# Meeting a Mixed Surface: A Three-Residue-Wide Problem of Charge, Grease and Backbone

The target was the uracil-DNA glycosylase-like domain-containing protein from Vibrionaceae, a relative of enzymes that remove uracil from DNA. Its chosen site posed a mixed chemical problem. Basic side chains lay close to a small greasy patch, an acidic pair stood to one side, and glycine-rich loops offered backbone more than side chain. A binder had to answer each of these within one compact surface. The binder here was a 94-residue minibinder built from four helices.

Every structure and every change in binding below is a computational model's forecast, not an observation. Whether any of these designs really binds is unknown.

Target sequence: MKGDNSLQKKHQQLIRLAQKRRCLTPNGFNSITDYHHGAYDCDYVSPYSKYAGNLNASVMLILQDWCSDDFLSQPLNRNLIHYGIEPSFPTTRNLEQYLQRYFQLSVAQTYGTNLFPFVKPGAMAGNITIGELIQAAEQFTLEEIEIIAPKVAVCFGVATYNALLRAAKEQNRLKDASLKPVKNLNQAIEQPFLLSFSSKVKVWICAQSHPGGLGRACRNKGKVDRVSQDWQQMAQFVKQIPFA

Starting binder sequence: SDESEFEIIYRKFLKLLKRLRKVAKERGDKETADFVKDMIKELKKYAKKDDPDEIYNNYMFLKRQVRQILYENDDPEIKEVARLILRFFKMGIS

Predicted complex (target, then binder):
Amino acid sequence: MKGDNSLQKKHQQLIRLAQKRRCLTPNGFNSITDYHHGAYDCDYVSPYSKYAGNLNASVMLILQDWCSDDFLSQPLNRNLIHYGIEPSFPTTRNLEQYLQRYFQLSVAQTYGTNLFPFVKPGAMAGNITIGELIQAAEQFTLEEIEIIAPKVAVCFGVATYNALLRAAKEQNRLKDASLKPVKNLNQAIEQPFLLSFSSKVKVWICAQSHPGGLGRACRNKGKVDRVSQDWQQMAQFVKQIPFA
Amino acid sequence: SDESEFEIIYRKFLKLLKRLRKVAKERGDKETADFVKDMIKELKKYAKKDDPDEIYNNYMFLKRQVRQILYENDDPEIKEVARLILRFFKMGIS
Repeated sequence: MKGDNSLQKKHQQLIRLAQKRRCLTPNGFNSITDYHHGAYDCDYVSPYSKYAGNLNASVMLILQDWCSDDFLSQPLNRNLIHYGIEPSFPTTRNLEQYLQRYFQLSVAQTYGTNLFPFVKPGAMAGNITIGELIQAAEQFTLEEIEIIAPKVAVCFGVATYNALLRAAKEQNRLKDASLKPVKNLNQAIEQPFLLSFSSKVKVWICAQSHPGGLGRACRNKGKVDRVSQDWQQMAQFVKQIPFA
Repeated sequence: SDESEFEIIYRKFLKLLKRLRKVAKERGDKETADFVKDMIKELKKYAKKDDPDEIYNNYMFLKRQVRQILYENDDPEIKEVARLILRFFKMGIS
């Protein structure tokens, strides 16, 4: 059946991207395969996709990176092997709550990934550079978006949003090529952008604050539940997206 | 409790940084103690900002500085407090 072949085709394309990840670790960074004799390796770009693994998802989730060097260096974590996440962390709980409330979805009903699928070593001074984030988005995230072909992909945080926008512009995938990187989260939330991969594959990119406890706390500092307002605004925007 | 999520996170992080500075002083590591003192000043300065992105980015910057201490410092007692701070941040990282 054509539907079965399409799903199997997506699966094979993602396996190829996982192989690409294994081969393209940037200078000075670690691979997820460098920990516990490869125990965290998987057939996705990010282990997060084992949990958020709906290949036919209408909503895609894009966080910046997966797990830190110090966390992965601790004794083997079986939850990371089995689920690709730590279920007790606020990020997972908060995402489940917002997706359920505003989209009537669980995280497992989405496709989730990380824009930067490598691990910054704890000894490395400085930050992951914007150039490194853009390169990872070009090499992996844009291809994942094209393969999954969701209605919307949600970038969590300004750096993730800007890296994806710039990568898309560089590869001529940005429908409005005049759009520029934003200066803050408010601007990102107010500026969804459209990716065009073909006449049949168009994907809206939206932004949200990072769903962890810190991201929510910072966004909501002003005594207003701004995060809920942001999600409601995004849900309304997605509902109004015209169909071709 | 009447404390906001932001106030709880700020109070816990400040307490852990103060503990790190105290341990560094007790271990005779003046350079680390002064470095953490500056981190505490930075945290207090940015916690007063109106822009949530500035506050979030400052917390991430301070997390990176704690990670630098963990990997560069040889004192096991200083490293242990640095690990506790990084465990605190796991809740916000995915």

In the starting model, binder helix 1 placed E5 in a salt bridge with target R216. Helix 3 supplied most of the remaining contacts: Y56 and Y59 lay against target L214, D53 reached the backbone of target L185, and R67 paired with target D70. Helix 4 ran past the acidic pair, D69 and D70.

## 1. S94N

The first mutant carried S94N, in the loop at the binder's C-terminal end. The substitution was predicted to be neutral, so the starting design remained the running best. S94 had only grazed target T91 and H210. N94 formed a hydrogen bond between its own backbone and that of T91. Because the new bond did not use the asparagine side chain, the added amide probably contributed little.

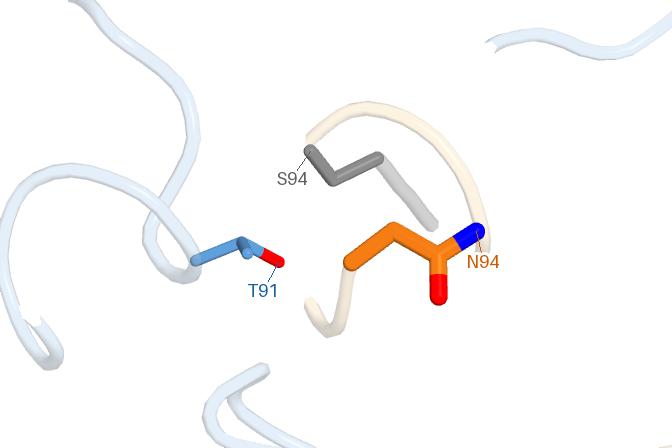
Close-up of S94N, with the old side chain in gray, the new one in orange and target residue T91 in blue. The close-ups each come from a single predicted structure, whose polar contacts are dashed; the discussion ignores those that don't recur across predictions.

## 2. I93L

This mutant carried I93L, near the end of helix 4. By the score it was neither superior nor inferior to the running best, which stayed in place. I93 had no lasting contact with the target, whereas L93 bonded through its backbone to G213 and L214 and also rested against L214. Elsewhere, binder I9 lost its contact with L214 and Y56 lost C218, while M60 gained L214 and D53 gained V158. Leucine and isoleucine are alike in size and greasiness, which may be why so little changed overall.

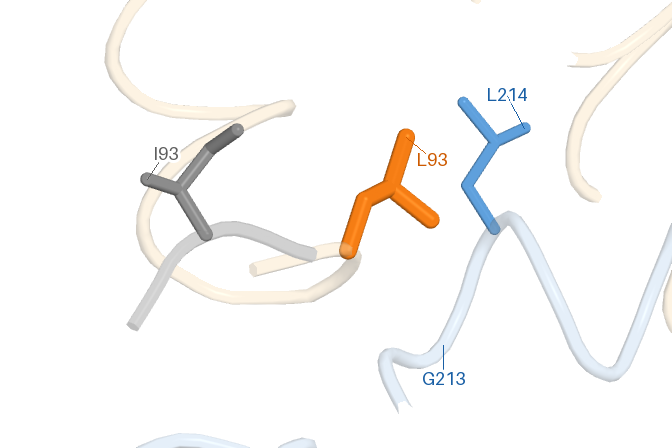
Close-up of I93L, with target residues G213 and L214.

## 3. R64K

Here the substitution was R64K, in helix 3. It was predicted to be harmless but no help, and R64 was kept. The arginine had lain against target N127; the lysine did the same and added a hydrogen bond to it. Both side chains are long and positively charged, so the exchange probably preserved most of what mattered.

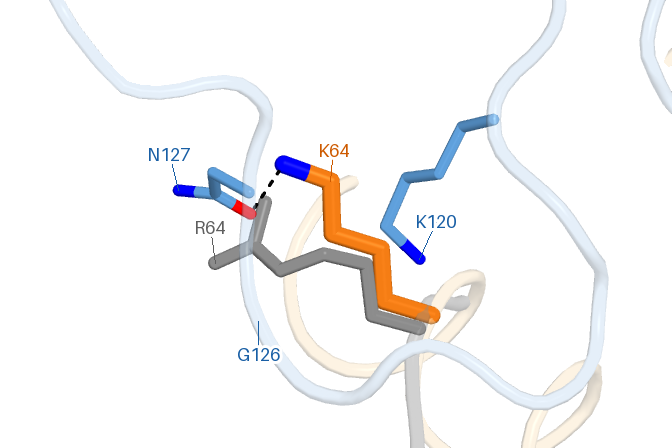
Close-up of R64K, with target residues K120, G126 and N127.

## 4. S94G

Position 94 was changed again, this time by S94G. The mutant was expected to be a stronger binder than the running best and replaced it, so G94 was carried forward. The serine's slight contacts with T91 and H210 gave way to no steady contact at all. Elsewhere, binder D2 gained a backbone hydrogen bond to target K223, and F89 came to rest on L214. These distant gains may have helped, but the contacts at position 94 itself do not explain the result.

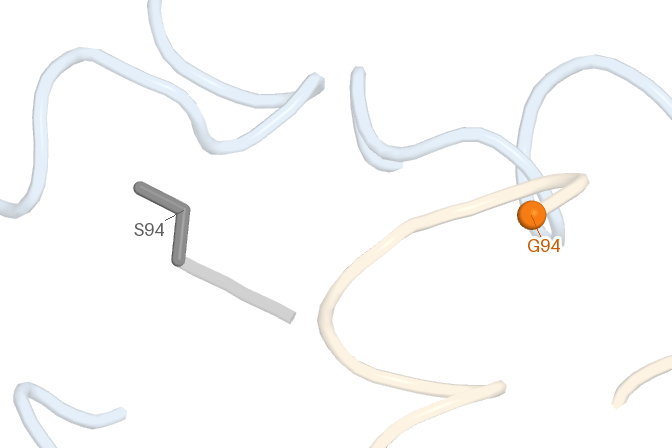
Close-up of S94G, where no target residue is close enough to be drawn.

## 5. I55M

With G94 in place, the next mutant carried I55M, in helix 3. It was predicted to diminish binding, and I55 was retained. Both isoleucine and methionine touched target C218 and K221, and no other contact changed. The listed contacts therefore give no reason for the loss; the two side chains differ in shape and flexibility, but that alone is not evidence of a cause.

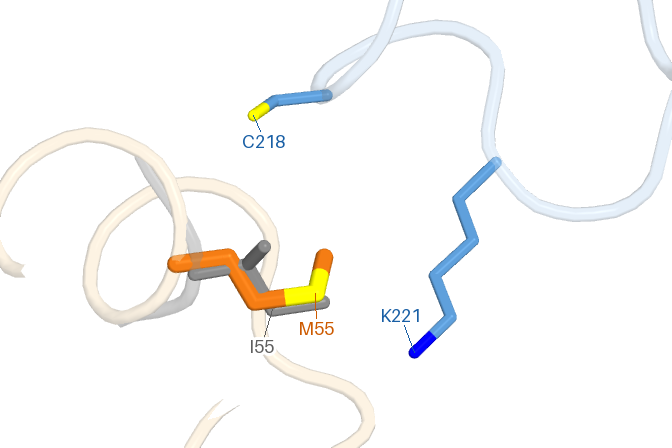
Close-up of I55M, with target residues C218 and K221.

## 6. Y59N

This mutant carried Y59N, one helical turn beyond I55. The change was predicted to be neutral, leaving Y59 in the running best. Tyrosine and asparagine both lay against target L214. Binder R67 gained a contact with G122, while D2 lost its backbone bond to K223. Since a smaller, polar side chain performed about as well, the aromatic ring probably contributed little at this position.

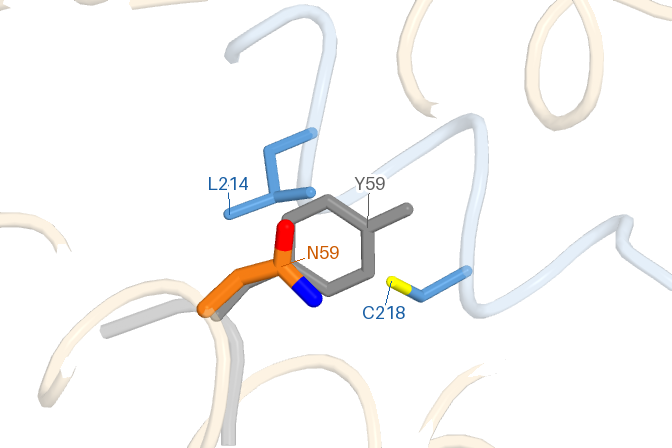
Close-up of Y59N, with target residues L214 and C218.

## 7. Y71T

The substitution was Y71T, toward the far end of helix 3. It neither boosted nor diminished predicted binding, and Y71 stayed. The tyrosine side chain had hydrogen-bonded to D69 and to the backbone of D70, and had rested on D70 and G122. The threonine made no steady contact. Meanwhile, binder D51 took over contacts with N184 and the L185 backbone that D53 had made, F6 gained C218, and I55 lost K221. The tyrosine's contacts, though numerous, were probably worth little in the model or were offset elsewhere.

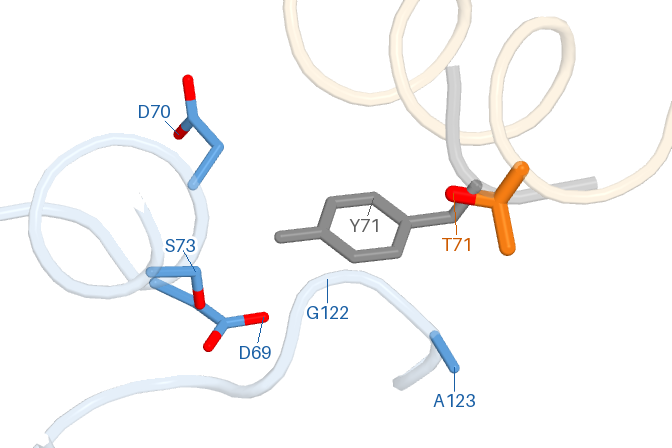
Close-up of Y71T, with target residues D69, D70, S73, G122 and A123.

## 8. Y56A

This mutant carried Y56A, in the middle of the helix 3 interface. It was predicted to be strongly deleterious, far inferior to the running best, which kept Y56. The tyrosine had covered target L214, G215 and C218; the alanine reached only L214. Binder F6 and P52 each gained a contact with C218, but S4 lost K223, D53 lost N184, and Y71 lost its bond to D69. Alanine is probably too small to fill the space the aromatic ring had occupied.

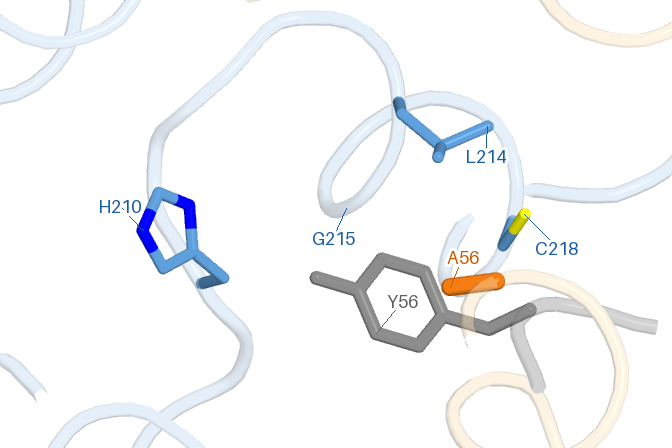
Close-up of Y56A, with target residues H210, L214, G215 and C218.

## 9. L86K

The next substitution was L86K, in helix 4. The mutant was superior by the score and became the running best, so K86 was carried forward beside G94. L86 had made only slight contact with target D70, whereas K86 formed a salt bridge with it. Other contacts shifted too: binder E7 gained a salt bridge with K223, F6 gained C218 and D51 gained N184, while D53 lost N184 and the L185 backbone and Y56 lost C218. The likeliest reason for the gain is that a positive charge suits an acidic neighbor better than a greasy side chain does.

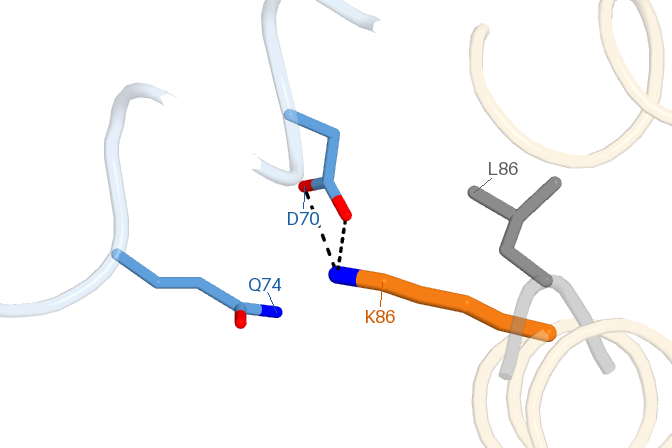
Close-up of L86K, with target residues D70 and Q74.

## 10. D53E

This mutant carried D53E, near the start of helix 3. It was predicted to be neutral, and D53 remained. In the new running best, the aspartate side chain hydrogen-bonded to target H210 and to the backbone of V158, and it also rested on V158. The glutamate kept all of this and added contact with G157. With the same charge and only slightly more length, it probably did the same job.

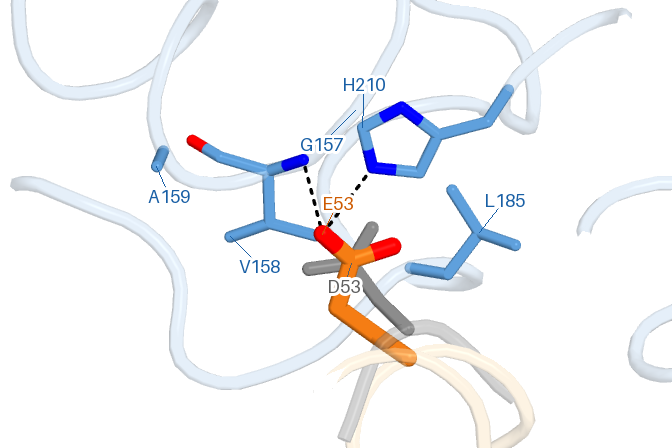
Close-up of D53E, with target residues G157, V158, A159, L185 and H210.

## 11. R64N

Position 64 was revisited with R64N. The mutant was expected to be a weaker binder, so the arginine stayed. R64 now lay along target K120 despite their like charges; N64 gave up that contact and hydrogen-bonded to N127 instead. Removing an apparent repulsion while gaining a bond might have been expected to help. A possible reason it did not is that asparagine lacks the length and charge that arginine and lysine share.

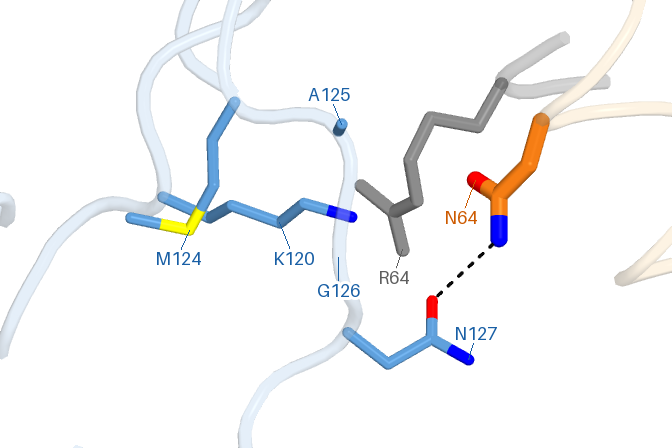
Close-up of R64N, with target residues K120, M124, A125, G126 and N127.

## 12. E31K

The substitution was E31K, in helix 2. It was predicted to be harmful, and E31 was kept. Neither side chain had a steady contact with the target, so any effect was indirect. Binder D51 lost N184 and the L185 backbone, and P52 lost L185, while Y56 gained C218 and R64 gained N127. The lost contacts may have contributed, but nothing at position 31 itself accounts for the result.

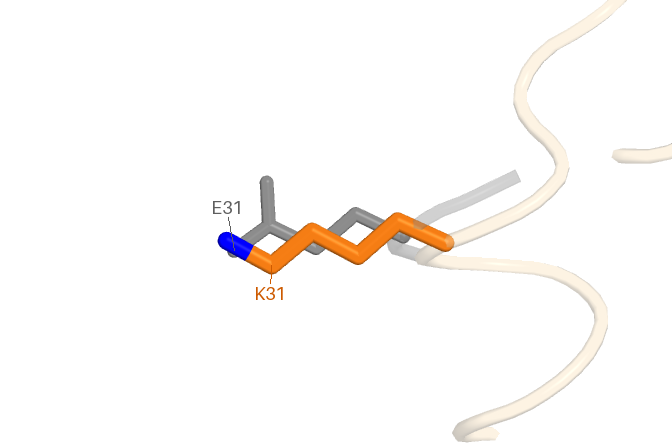
Close-up of E31K, where no target residue is close enough to be drawn.

## 13. I93G

Position 93 was tested again with I93G. The mutant was predicted to be on a par with the running best, which did not change. I93 had bonded to L214 backbone to backbone and rested against its side chain; G93 had no steady contact. As the loss of both cost nothing by the score, this contact was probably a minor one.

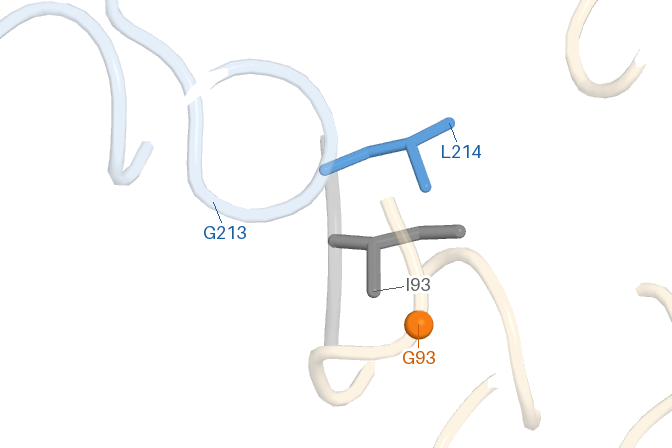
Close-up of I93G, with target residues G213 and L214.

## 14. K90M

This mutant carried K90M, on helix 4 one turn beyond K86. It was inferior by the score, and K90 was retained. The lysine had only brushed target Q74, while the methionine settled against D70, F71 and Q74. Elsewhere, binder E7 lost its salt bridge with K223, F6 lost C218 and D51 lost N184, though D53, Y56 and Y71 each gained a contact. More local contact did not mean better predicted binding, perhaps because an uncharged side chain suits the area around acidic D70 less well than lysine.

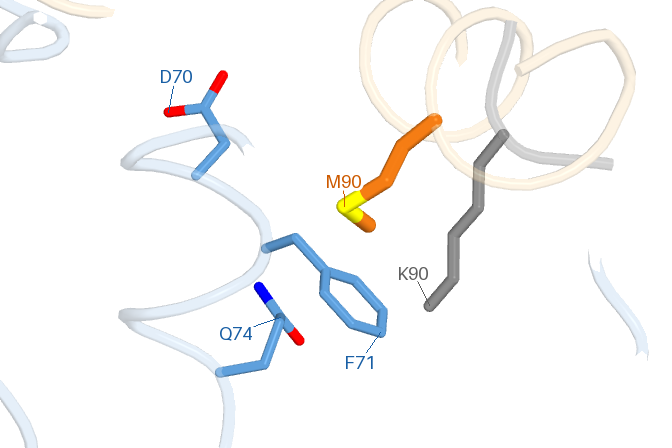
Close-up of K90M, with target residues D70, F71 and Q74.

## 15. G92H

The substitution was G92H, near the end of helix 4. It was predicted to be deleterious, and G92 stayed. The glycine had no steady contact with the target. H92 formed backbone hydrogen bonds with G213 and L214, while neighboring I93 lost its own bond to L214. These contacts do not explain the decline; the bulk of histidine may have been unwelcome where glycine had been.

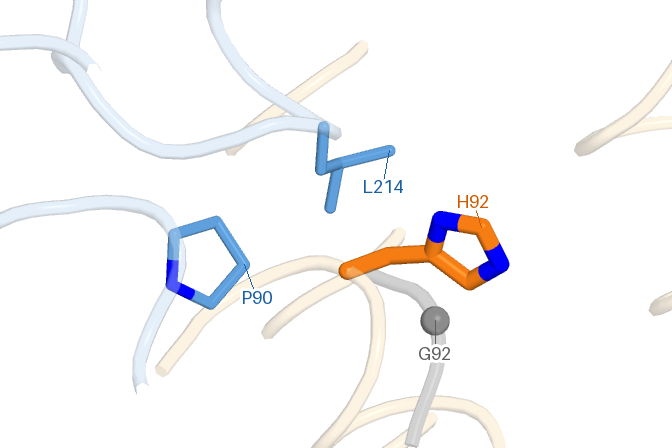
Close-up of G92H, with target residues P90 and L214.

## The resulting design

The best design overall combined S94G and L86K, and it was predicted to be a far stronger binder than the starting design. In its confidently modelled interface, K86 and R67 both paired with target D70, E5 with R216, and E7 with K223. Y56 lay against H210, L214 and G215.

Final binder sequence: SDESEFEIIYRKFLKLLKRLRKVAKERGDKETADFVKDMIKELKKYAKKDDPDEIYNNYMFLKRQVRQILYENDDPEIKEVARLIKRFFKMGIG

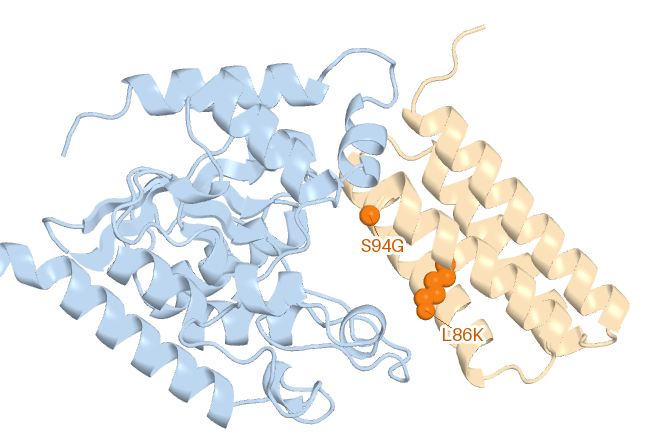
The whole final complex, with the target in pale blue, the binder in pale orange and the side chains that differ from the start as orange spheres.

## What this target wants from a binder

The predictions favor a large aromatic side chain at position 56, against L214 and G215; cutting it back to alanine brought the heaviest predicted loss. They favor a positive charge at 86, facing D70, and lysine over methionine at 90. At 64, long positive side chains did better than asparagine, and at 53 either acid served H210 and the V158 backbone.

Glycine was favored at 94 over serine, and at 92 over histidine, though the contacts explain neither preference. Isoleucine was preferred to methionine at 55, and glutamate to lysine at 31, again without a clear local cause. Positions 59, 71 and 93 tolerated the changes tried, so they look like places to seek improvement rather than anchors. The acids at 5 and 7 match the basic R216 and K223, but neither was varied.

What to avoid, on these predictions, is shrinking the central aromatic, giving up positive charge near D70, or judging a substitution by how many new contacts it makes.